# Redesigning a nanobody against a bacterial nucleotidyltransferase domain protein

The target, a bacterial polymerase beta nucleotidyltransferase domain-containing protein: MEGKIQNYFKGKKEIASVYLFGSFVSGKFTKASDVDLAVLFEHACMESAESLKEKYMSELGRILRKDIDIIVMNTAGEMLLNQIYKKGKPILNQNRKFEKIFRIKSFMVYSDFEIYLKQIQNHFIRKIMET

The starting binder, a 121-residue nanobody (VHH): QVQLVESGGGLVQAGGSLRLSCAASGYTSSITEMGWFRQAPGKEREGVAAMSASSDTTLYADSVKGRFTISRDKGKNTVYLQMDSLKPEDTATYYCAAGADDGYPVRVTHWGQGTQVTVSS

Here is the predicted structure of the unmutated complex.
């Protein structure tokens, strides 16, 4: 399974790294999906990230015959990023320099816990309103 | 626990230089990032510079890029902030910061007490 995931993403210029993580990671993604992935996009592709995510879920779901869920790491909150880095299994890293910069940038940007809590609350409110 | 001790703040004329130091002690093997933040009166705390504890990867705020340099002492958990070409707008309390828990490598988990930097015109 991991080899197929790696092969699917390998060589896609928009993808810096991919992590696999278990169903206990993040309350948002502990539910019906069979495979939970976290994907870090390169900067130039962020405008397309949501449509690419949908494409990957569909195509990779057919390859694996499984229900795929993908988290876009570039816009994930601090708490989710920490869970991915602590408990996630690295599947692919195609740009080590970019990933190190992303980690340090997150450290510098997400230092204010109150701002982070507001972002989490707003995200959950939007999810509830969409159902 | 990790403890952060800052030094090197003070009063300097515009165009001058200062070097801040921050030594980490305690359970330092858990530190993954270290950096510097600053807060001027009436403003939000902002990141100034940060670097990985295990590599040469660095990042700077746009307002200090080219004037400030973050570095570290290999084999010790000490980071430095060399501040050159100082401007009055660099006046702030400067805080050392560390991400010292692998569970939270992308947030500050420990703060220093702060050191005042005052740049006179």
């Amino acid at each position: 399974m991991e080899g197929k995931i790696q092969n699917y993403f390998k060589g896609k210029k928009e993808i810096a790294s991919v992590y696999l993580f278990g169903s206990f990671v993040s309350g948002k993604f502990t539910k019906a999906s069979d495979v939970d992935l976290a994907v870090l996009f390169e900067h130039a592709c962020m405008e397309s990230a949501e449509s690419l995510k949908e494409k990957y879920m569909s195509e990779l779901g057919r390859i694996l015959r499984k229900d795929i869920d993908i988290i876009v790491m570039n816009t994930a909150g601090e708490m989710l990023l920490n869970q991915i880095y602590k408990k996630g299994k690295p599947i692919l890293n195609q740009n080590r320099k970019f990933e190190k910069i992303f980690r340090i940038k997150s450290f510098m940007v997400y230092s204010d816990f109150e701002i982070y809590l507001k972002q989490i609350q707003n995200h959950f409110i939007r999810k509830i309103m969409e159902t | 626990q990790v403890q952060l001790v800052e030094s090197g703040g003070g009063l300097v004329q515009a165009g001058g230089s200062l070097r801040l130091s921050c030594a980490a002690s305690g359970y330092t093997s858990s530190i993954t990032e270290m950096g510097w933040f600053r807060q001027a009166p009436g403003k939000e705390r902002e990141g100034v510079a940060a670097m990985s504890a295990s590599s040469d990867t660095t990042l700077y705020a746009d307002s200090v890029k080219g004037r400030f340099t973050i570095s570290r002492d290999k084999g010790k958990n000490t980071v430095y902030l060399q501040m050159d070409s100082l401007k009055p707008e660099d006046t702030a309390t400067y805080y050392c910061a560390a991400g010292a828990d692998d569970g939270y490598p992308v947030r500050v988990t420990h703060w220093g007490q702060g050191t005042q930097v005052t740049v006179s015109s």

Numbering runs sequentially along each chain and follows no antibody scheme. All structures and changes in binding described here are computed predictions, and none has been checked by experiment.

The site is a helical surface where the target's hydrophobic I101, I104, F107 and M108 lie beside its basic K100, R103 and K105. From the binder's CDR1, E33 forms a salt bridge with target R103 and rests on F107. In CDR2, A50, T57 and L59 cover the hydrophobic patch, helped by framework F37. In CDR3, V106 sits against target L81, N82, Y85 and S106, while binder R107 pairs with target E78.

1. If T to I at position 32, G to L at position 99 and G to I at position 103 are made, the binder is predicted to bind worse. The original residues, in CDR1 and CDR3, only graze the target, at R103, F107 and the N82/K86 pair respectively. The variant has no reliable pose, so contacts cannot explain the loss, though replacing two glycines may restrict CDR3. The starting design stays.

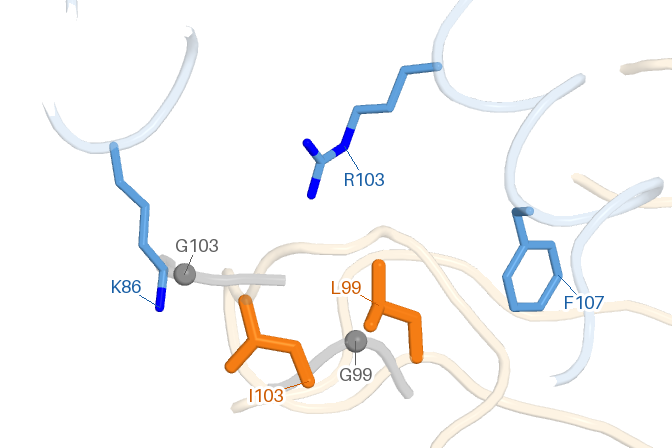
G to L at position 99 and G to I at position 103 near target K86, R103 and F107, with old side chains gray, new ones orange and target residues blue. Each close-up shows one of several predicted models, with close polar atoms joined by dashes; the text follows the consensus of the predictions, so the two can differ.

2. G to D at position 35 leaves the nanobody a weaker predicted binder. This CDR1 glycine lies just within reach of target F107. No dependable pose emerges for the variant, but a carboxylate beside an aromatic ring would plausibly lose water without gaining a charged partner, and may also lack room.

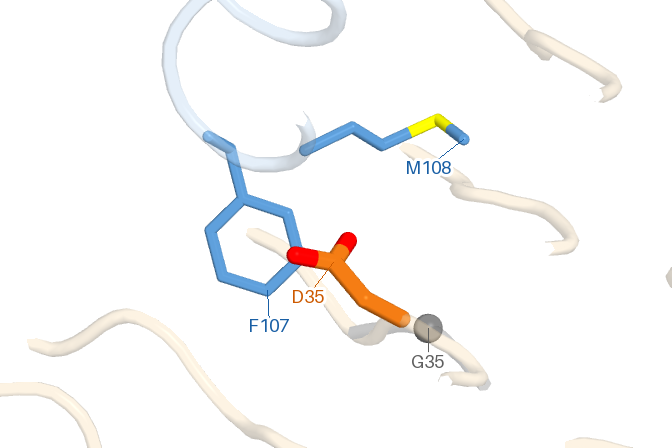
G to D at position 35, laid onto the earlier pose, near target F107 and M108.

3. The variant with T to R at position 57, G to Y at position 103 and P to V at position 105 seems, as modelled, to bind less strongly than the best design so far. Binder T57 normally lies against target K100, I101 and I104, and both CDR3 residues are near target N82. Arginine could be repelled by the lysine, but with three replacements and an uncertain pose, that is conjecture.

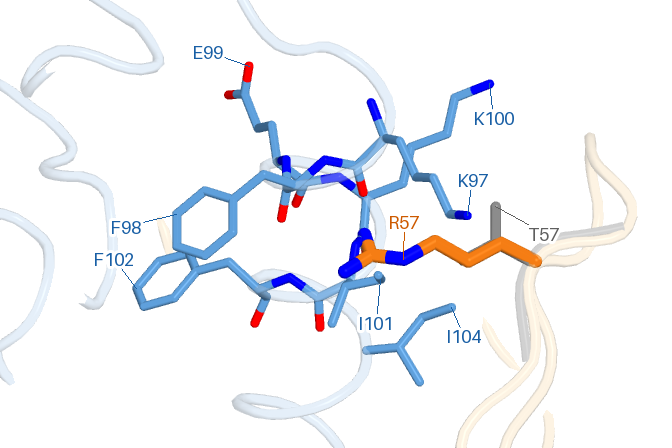
T to R at position 57, laid onto the earlier pose, near target K97, K100, I101 and I104.

4. Against the target, L to K at position 59, A to R at position 98 and R to K at position 107 make for a worse predicted binder. Binder L59 covers target I104, K105 and M108, A98 brushes target F107, and R107 pairs with target E78. The variant cannot be placed reliably. Adding positive charges at a hydrophobic patch is a possible cause, although no replacement is tested alone.

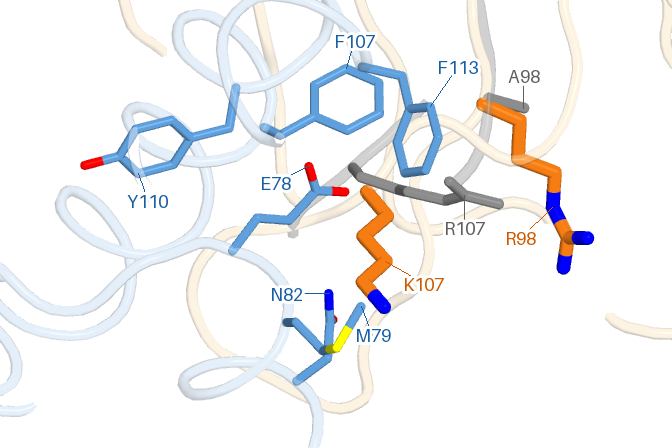
R to K at position 107 and A to R at position 98, laid onto the earlier pose, near target E78, N82 and F107.

5. Binding after M to F at position 51, R to W at position 107 and V to G at position 108 is predicted to be worse than that of the best design so far. Binder M51 makes only marginal contact with target I104. The other replacements remove the charge facing target E78 and the side chain resting on target F107 and S111. Without a trustworthy pose, the cause remains open.

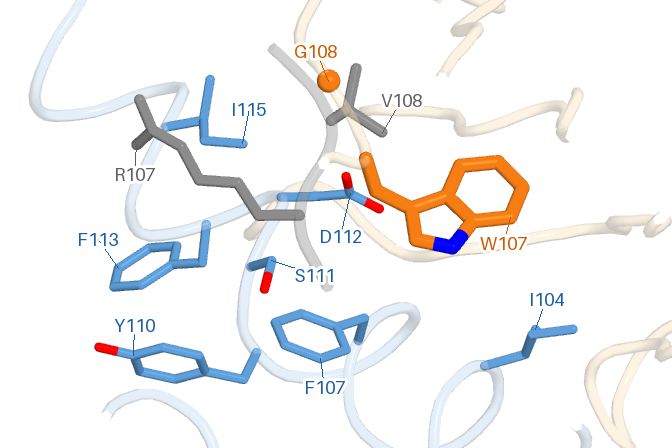
R to W at position 107 and V to G at position 108 near target F107, Y110 and S111.

6. M to I at position 34, T to S at position 57 and G to R at position 103, set against the best design so far, give a predicted tie. Position 34 still skims target F107, and serine loosens the packing on target K100, I101 and I104. The new arginine makes a backbone hydrogen bond to the target's own R103. Binder S54 gains a hydrogen bond to target K100, while binder V106 loses its backbone bond to target N82. Gains and losses may cancel, and the starting design stays.

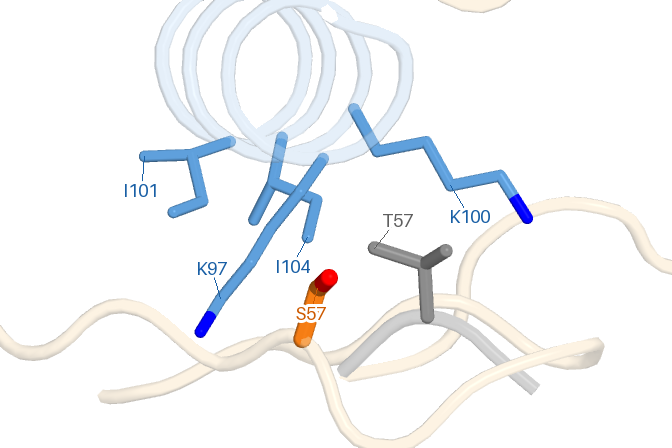
T to S at position 57 near target K97, K100, I101 and I104.

7. If R to N at position 107 is made, the binder is predicted to bind better. This CDR3 residue gives up its packing and salt bridge with target E78, and instead hydrogen bonds to target N82 and the backbone of Y110. A salt bridge can be worth less than it looks, since a long, charged side chain must shed water and mobility to form it. A compact amide apparently fits better here, and this variant becomes the best design so far.

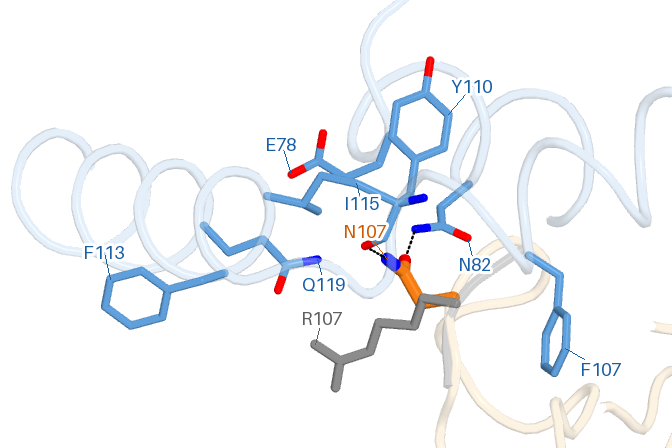
R to N at position 107 near target E78, N82 and Y110.

8. M to I at position 34, S to D at position 54 and L to V at position 59 leave the nanobody a stronger predicted binder. Position 34 remains at the fringe of target F107. In CDR2, position 54 goes from having no stable contact to a salt bridge with target K100. Binder V59 keeps leucine's contacts with target I104, K105 and M108 and adds I101. Charge pairing and better packing could both contribute, and all three replacements are carried forward.

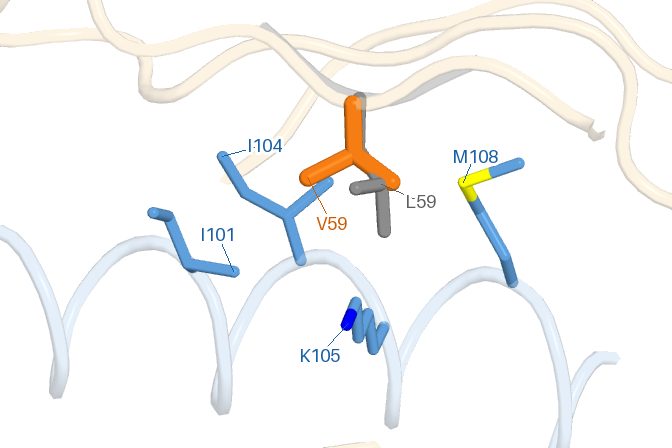
L to V at position 59 near target I101, I104, K105 and M108.

9. The variant with S to Y at position 52 seems, by prediction, to bind less strongly than the best design so far. The CDR2 serine only grazes target K100 and I104, whereas tyrosine presses against both and hydrogen bonds to the K100 backbone. Binder A50 and V106 also gain contacts, but S55 loses target K100, and T57 loses target I101 and I104. The ring may win its place at its neighbours' expense.

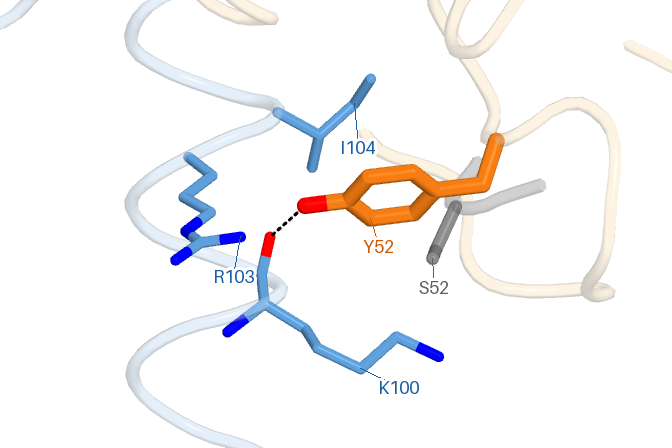
S to Y at position 52 near target K100, R103 and I104.

10. Against the target, I to T at position 34, V to L at position 59 and V to R at position 106 make for a worse binder in the model. Little changes at position 34, and leucine gives up target I101. Binder V106 nestles against target E78, L81 and Y85 with a backbone hydrogen bond to N82, whereas arginine merely brushes N82. A new salt bridge from binder D56 to target K100 apparently fails to offset the combined losses.

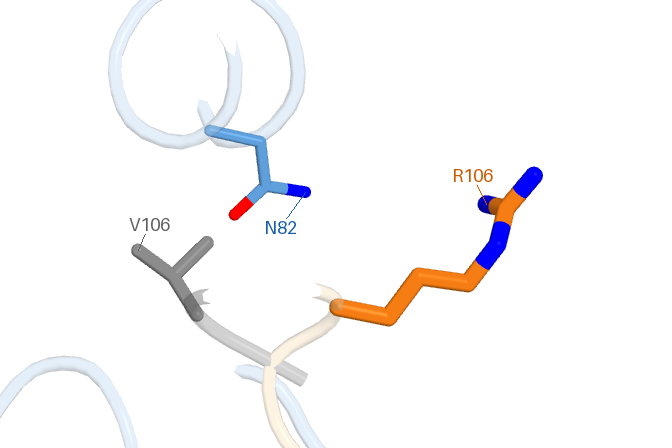
V to R at position 106 near target N82, with the old binder laid onto the new pose.

11. Predicted binding after S to D at position 52 is on par with that of the best design so far. Aspartate turns a glancing contact with target K100 into packing and a salt bridge, while binder S55 loses its hold on that lysine. Binder D54 already pairs with it, so another acid may have little to add. The replacement is not kept.

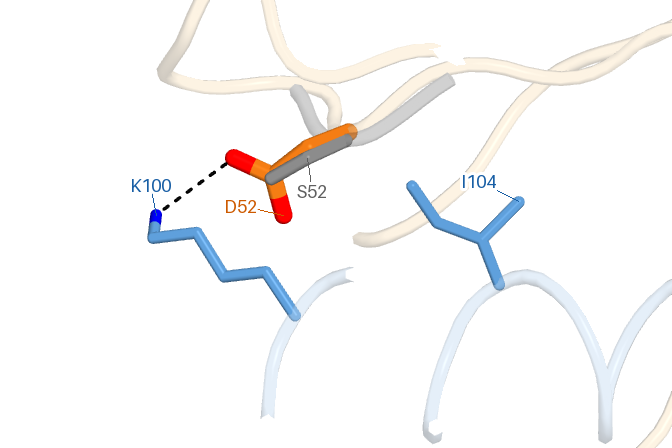
S to D at position 52 near target K100 and I104.

12. Between V to R at position 106 alone and the best design so far, the predicted advantage goes to the existing design. Valine's packing and backbone hydrogen bond give way to faint contacts with target E78, N82 and F107. Neighbouring binder P105 also loses its backbone bond to target R103, and binder Y104 leaves target F113. This replacement is thus harmful by itself, probably because a long, charged side chain cannot seat the loop as valine does.

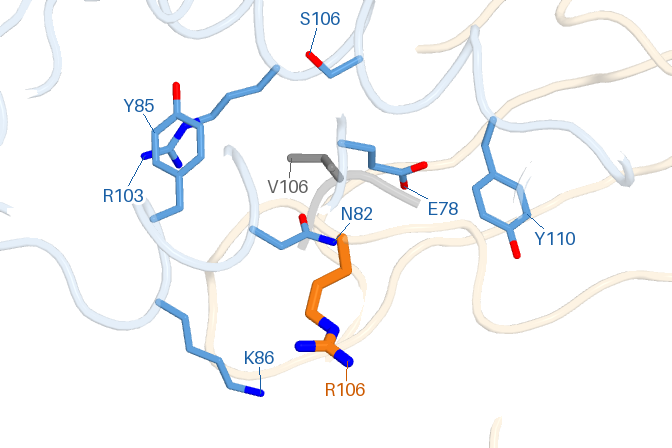
V to R at position 106 near target E78, N82 and Y85.

13. If G to Y at position 35, A to P at position 50 and A to G at position 98 are made, the binder is expected to bind far worse. All three original residues are small and near target F107, with A50 lying against both it and M108. No credible pose is found. Tyrosine may crowd the interface, and proline may distort the strand leading into CDR2, but their effects cannot be separated.

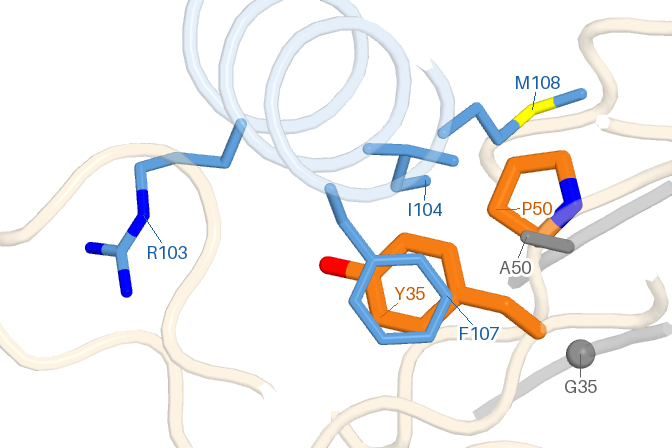
A to P at position 50 and G to Y at position 35, laid onto the earlier pose, near target F107 and M108.

14. A to F at position 50 leaves the nanobody a weaker binder in the prediction. Phenylalanine meets the same target residues as alanine, F107 and M108. Binder V106 gains target S106, but binder E33, F37 and S55 lose their packing against target I104, F107 and K100 respectively. Alanine seems to fill this space adequately, so extra bulk may just displace other contacts.

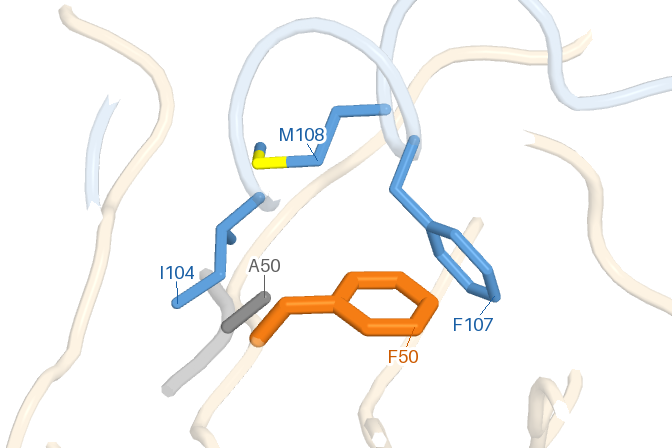
A to F at position 50 near target I104, F107 and M108.

15. The variant with V to P at position 59 seems, as computed, to bind far less strongly than the best design so far. Proline keeps target I104 and M108 but loses I101 and K105. The binder shifts, and its E33 loses the salt bridge with target R103, although CDR3 finds new polar contacts with target K86 and R103. Proline restricts the backbone and lacks an amide hydrogen, so it may deform this part of CDR2.

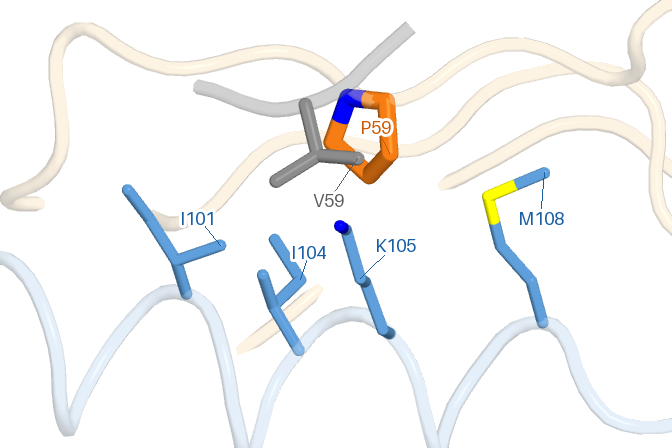
V to P at position 59 near target I101, I104, K105 and M108.

16. Against the target, V to P at position 59, G to N at position 99 and P to T at position 105 make for a far worse predicted binder. The pose again moves, with binder P59 reaching only target I104 and M108. Binder N99 hydrogen bonds to target E78 and leans on F107, but T105 loses proline's contacts with target N82, Y85 and R103. Since P59 alone causes a large predicted loss, the CDR3 replacements evidently fail to rescue it.

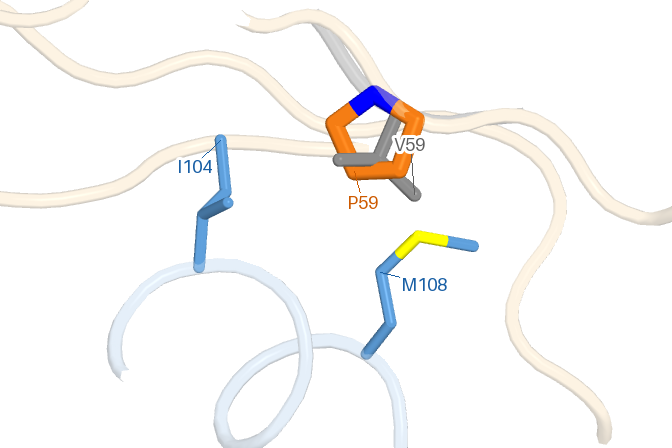
V to P at position 59 near target I104 and M108, with the old binder laid onto the new pose.

17. Binding after A to L at position 50, A to M at position 98 and V to W at position 106 is computed to be far worse than that of the best design so far. The alanines lie near target F107, and the valine holds CDR3 against target L81 and Y85. Every replacement is hydrophobic but larger, which suggests overcrowding, though there is no reliable pose to confirm it.

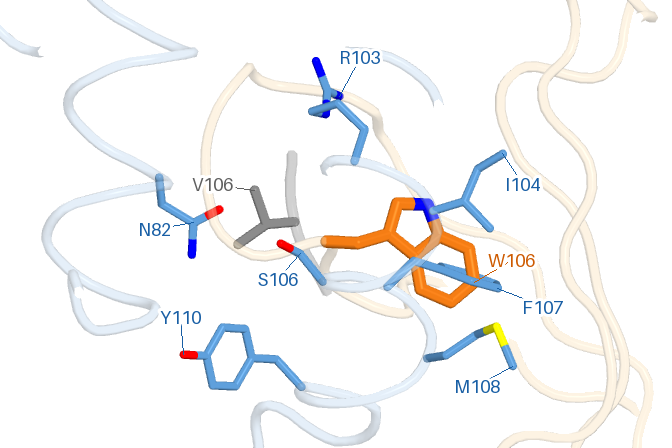
V to W at position 106, laid onto the earlier pose, near target N82, R103, S106 and F107.

18. Comparing T to F at position 57, D to G at position 101 and P to G at position 105 with the best design so far, the predicted advantage goes to the variant. Binder F57 keeps target K100 and I101 and trades I104 for K97, plausibly laying its ring along the lysines' hydrocarbon stems. Binder position 101 has no lasting contact before or after. Binder G105 loses proline's packing but retains the backbone bond to target R103, and V106 gains packing against target N82 and S106. The glycines may let CDR3 settle, but no replacement can be credited alone. All three are kept.

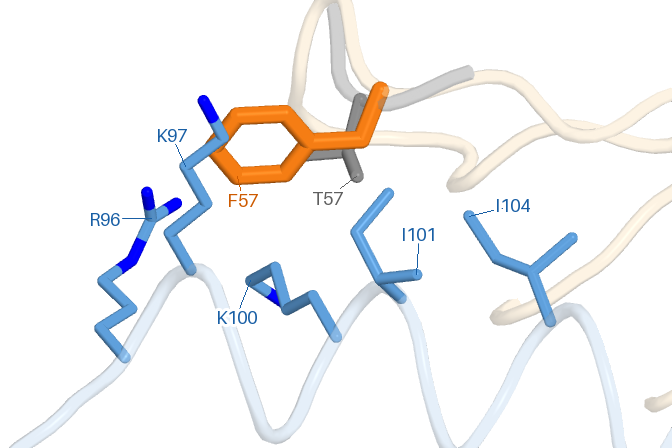
T to F at position 57 near target K97, K100, I101 and I104.

Variant 18 is the best design overall and is predicted to bind far better than the start. It carries I34, D54, F57, V59, G101, G105 and N107.

Its sequence: QVQLVESGGGLVQAGGSLRLSCAASGYTSSITEIGWFRQAPGKEREGVAAMSADSDFTVYADSVKGRFTISRDKGKNTVYLQMDSLKPEDTATYYCAAGAGDGYGVNVTHWGQGTQVTVSS

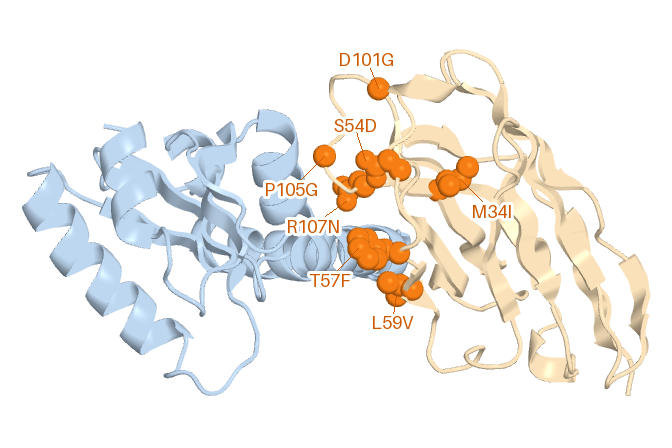
The whole final complex, with the target pale blue, the binder pale orange and side chains that differ from the start as orange spheres.

The predictions favor a binder that covers the target's hydrophobic patch closely without overfilling it. Binder F37, a small A50 and V108 surround target F107, while valine at position 59 spans target I101, I104, K105 and M108. An aromatic ring is accommodated at position 57, beside target K97 and K100. Around this patch, acidic binder E33 and D54 pair with target R103 and K100, and framework R45 pairs with target D112. In CDR3, the favored arrangement is a compact hydrophobic V106 against target L81 and Y85, a short amide at position 107 beside target N82, and a backbone hydrogen bond from position 105 to target R103.

The predictions argue against aspartate at binder position 35, large aromatic rings at positions 50 and 52, arginine at position 106 and especially proline at position 59. A further acid aimed at target K100 from position 52 offers no clear gain. Throughout this site, a new contact has to be weighed against the neighbouring contacts it displaces.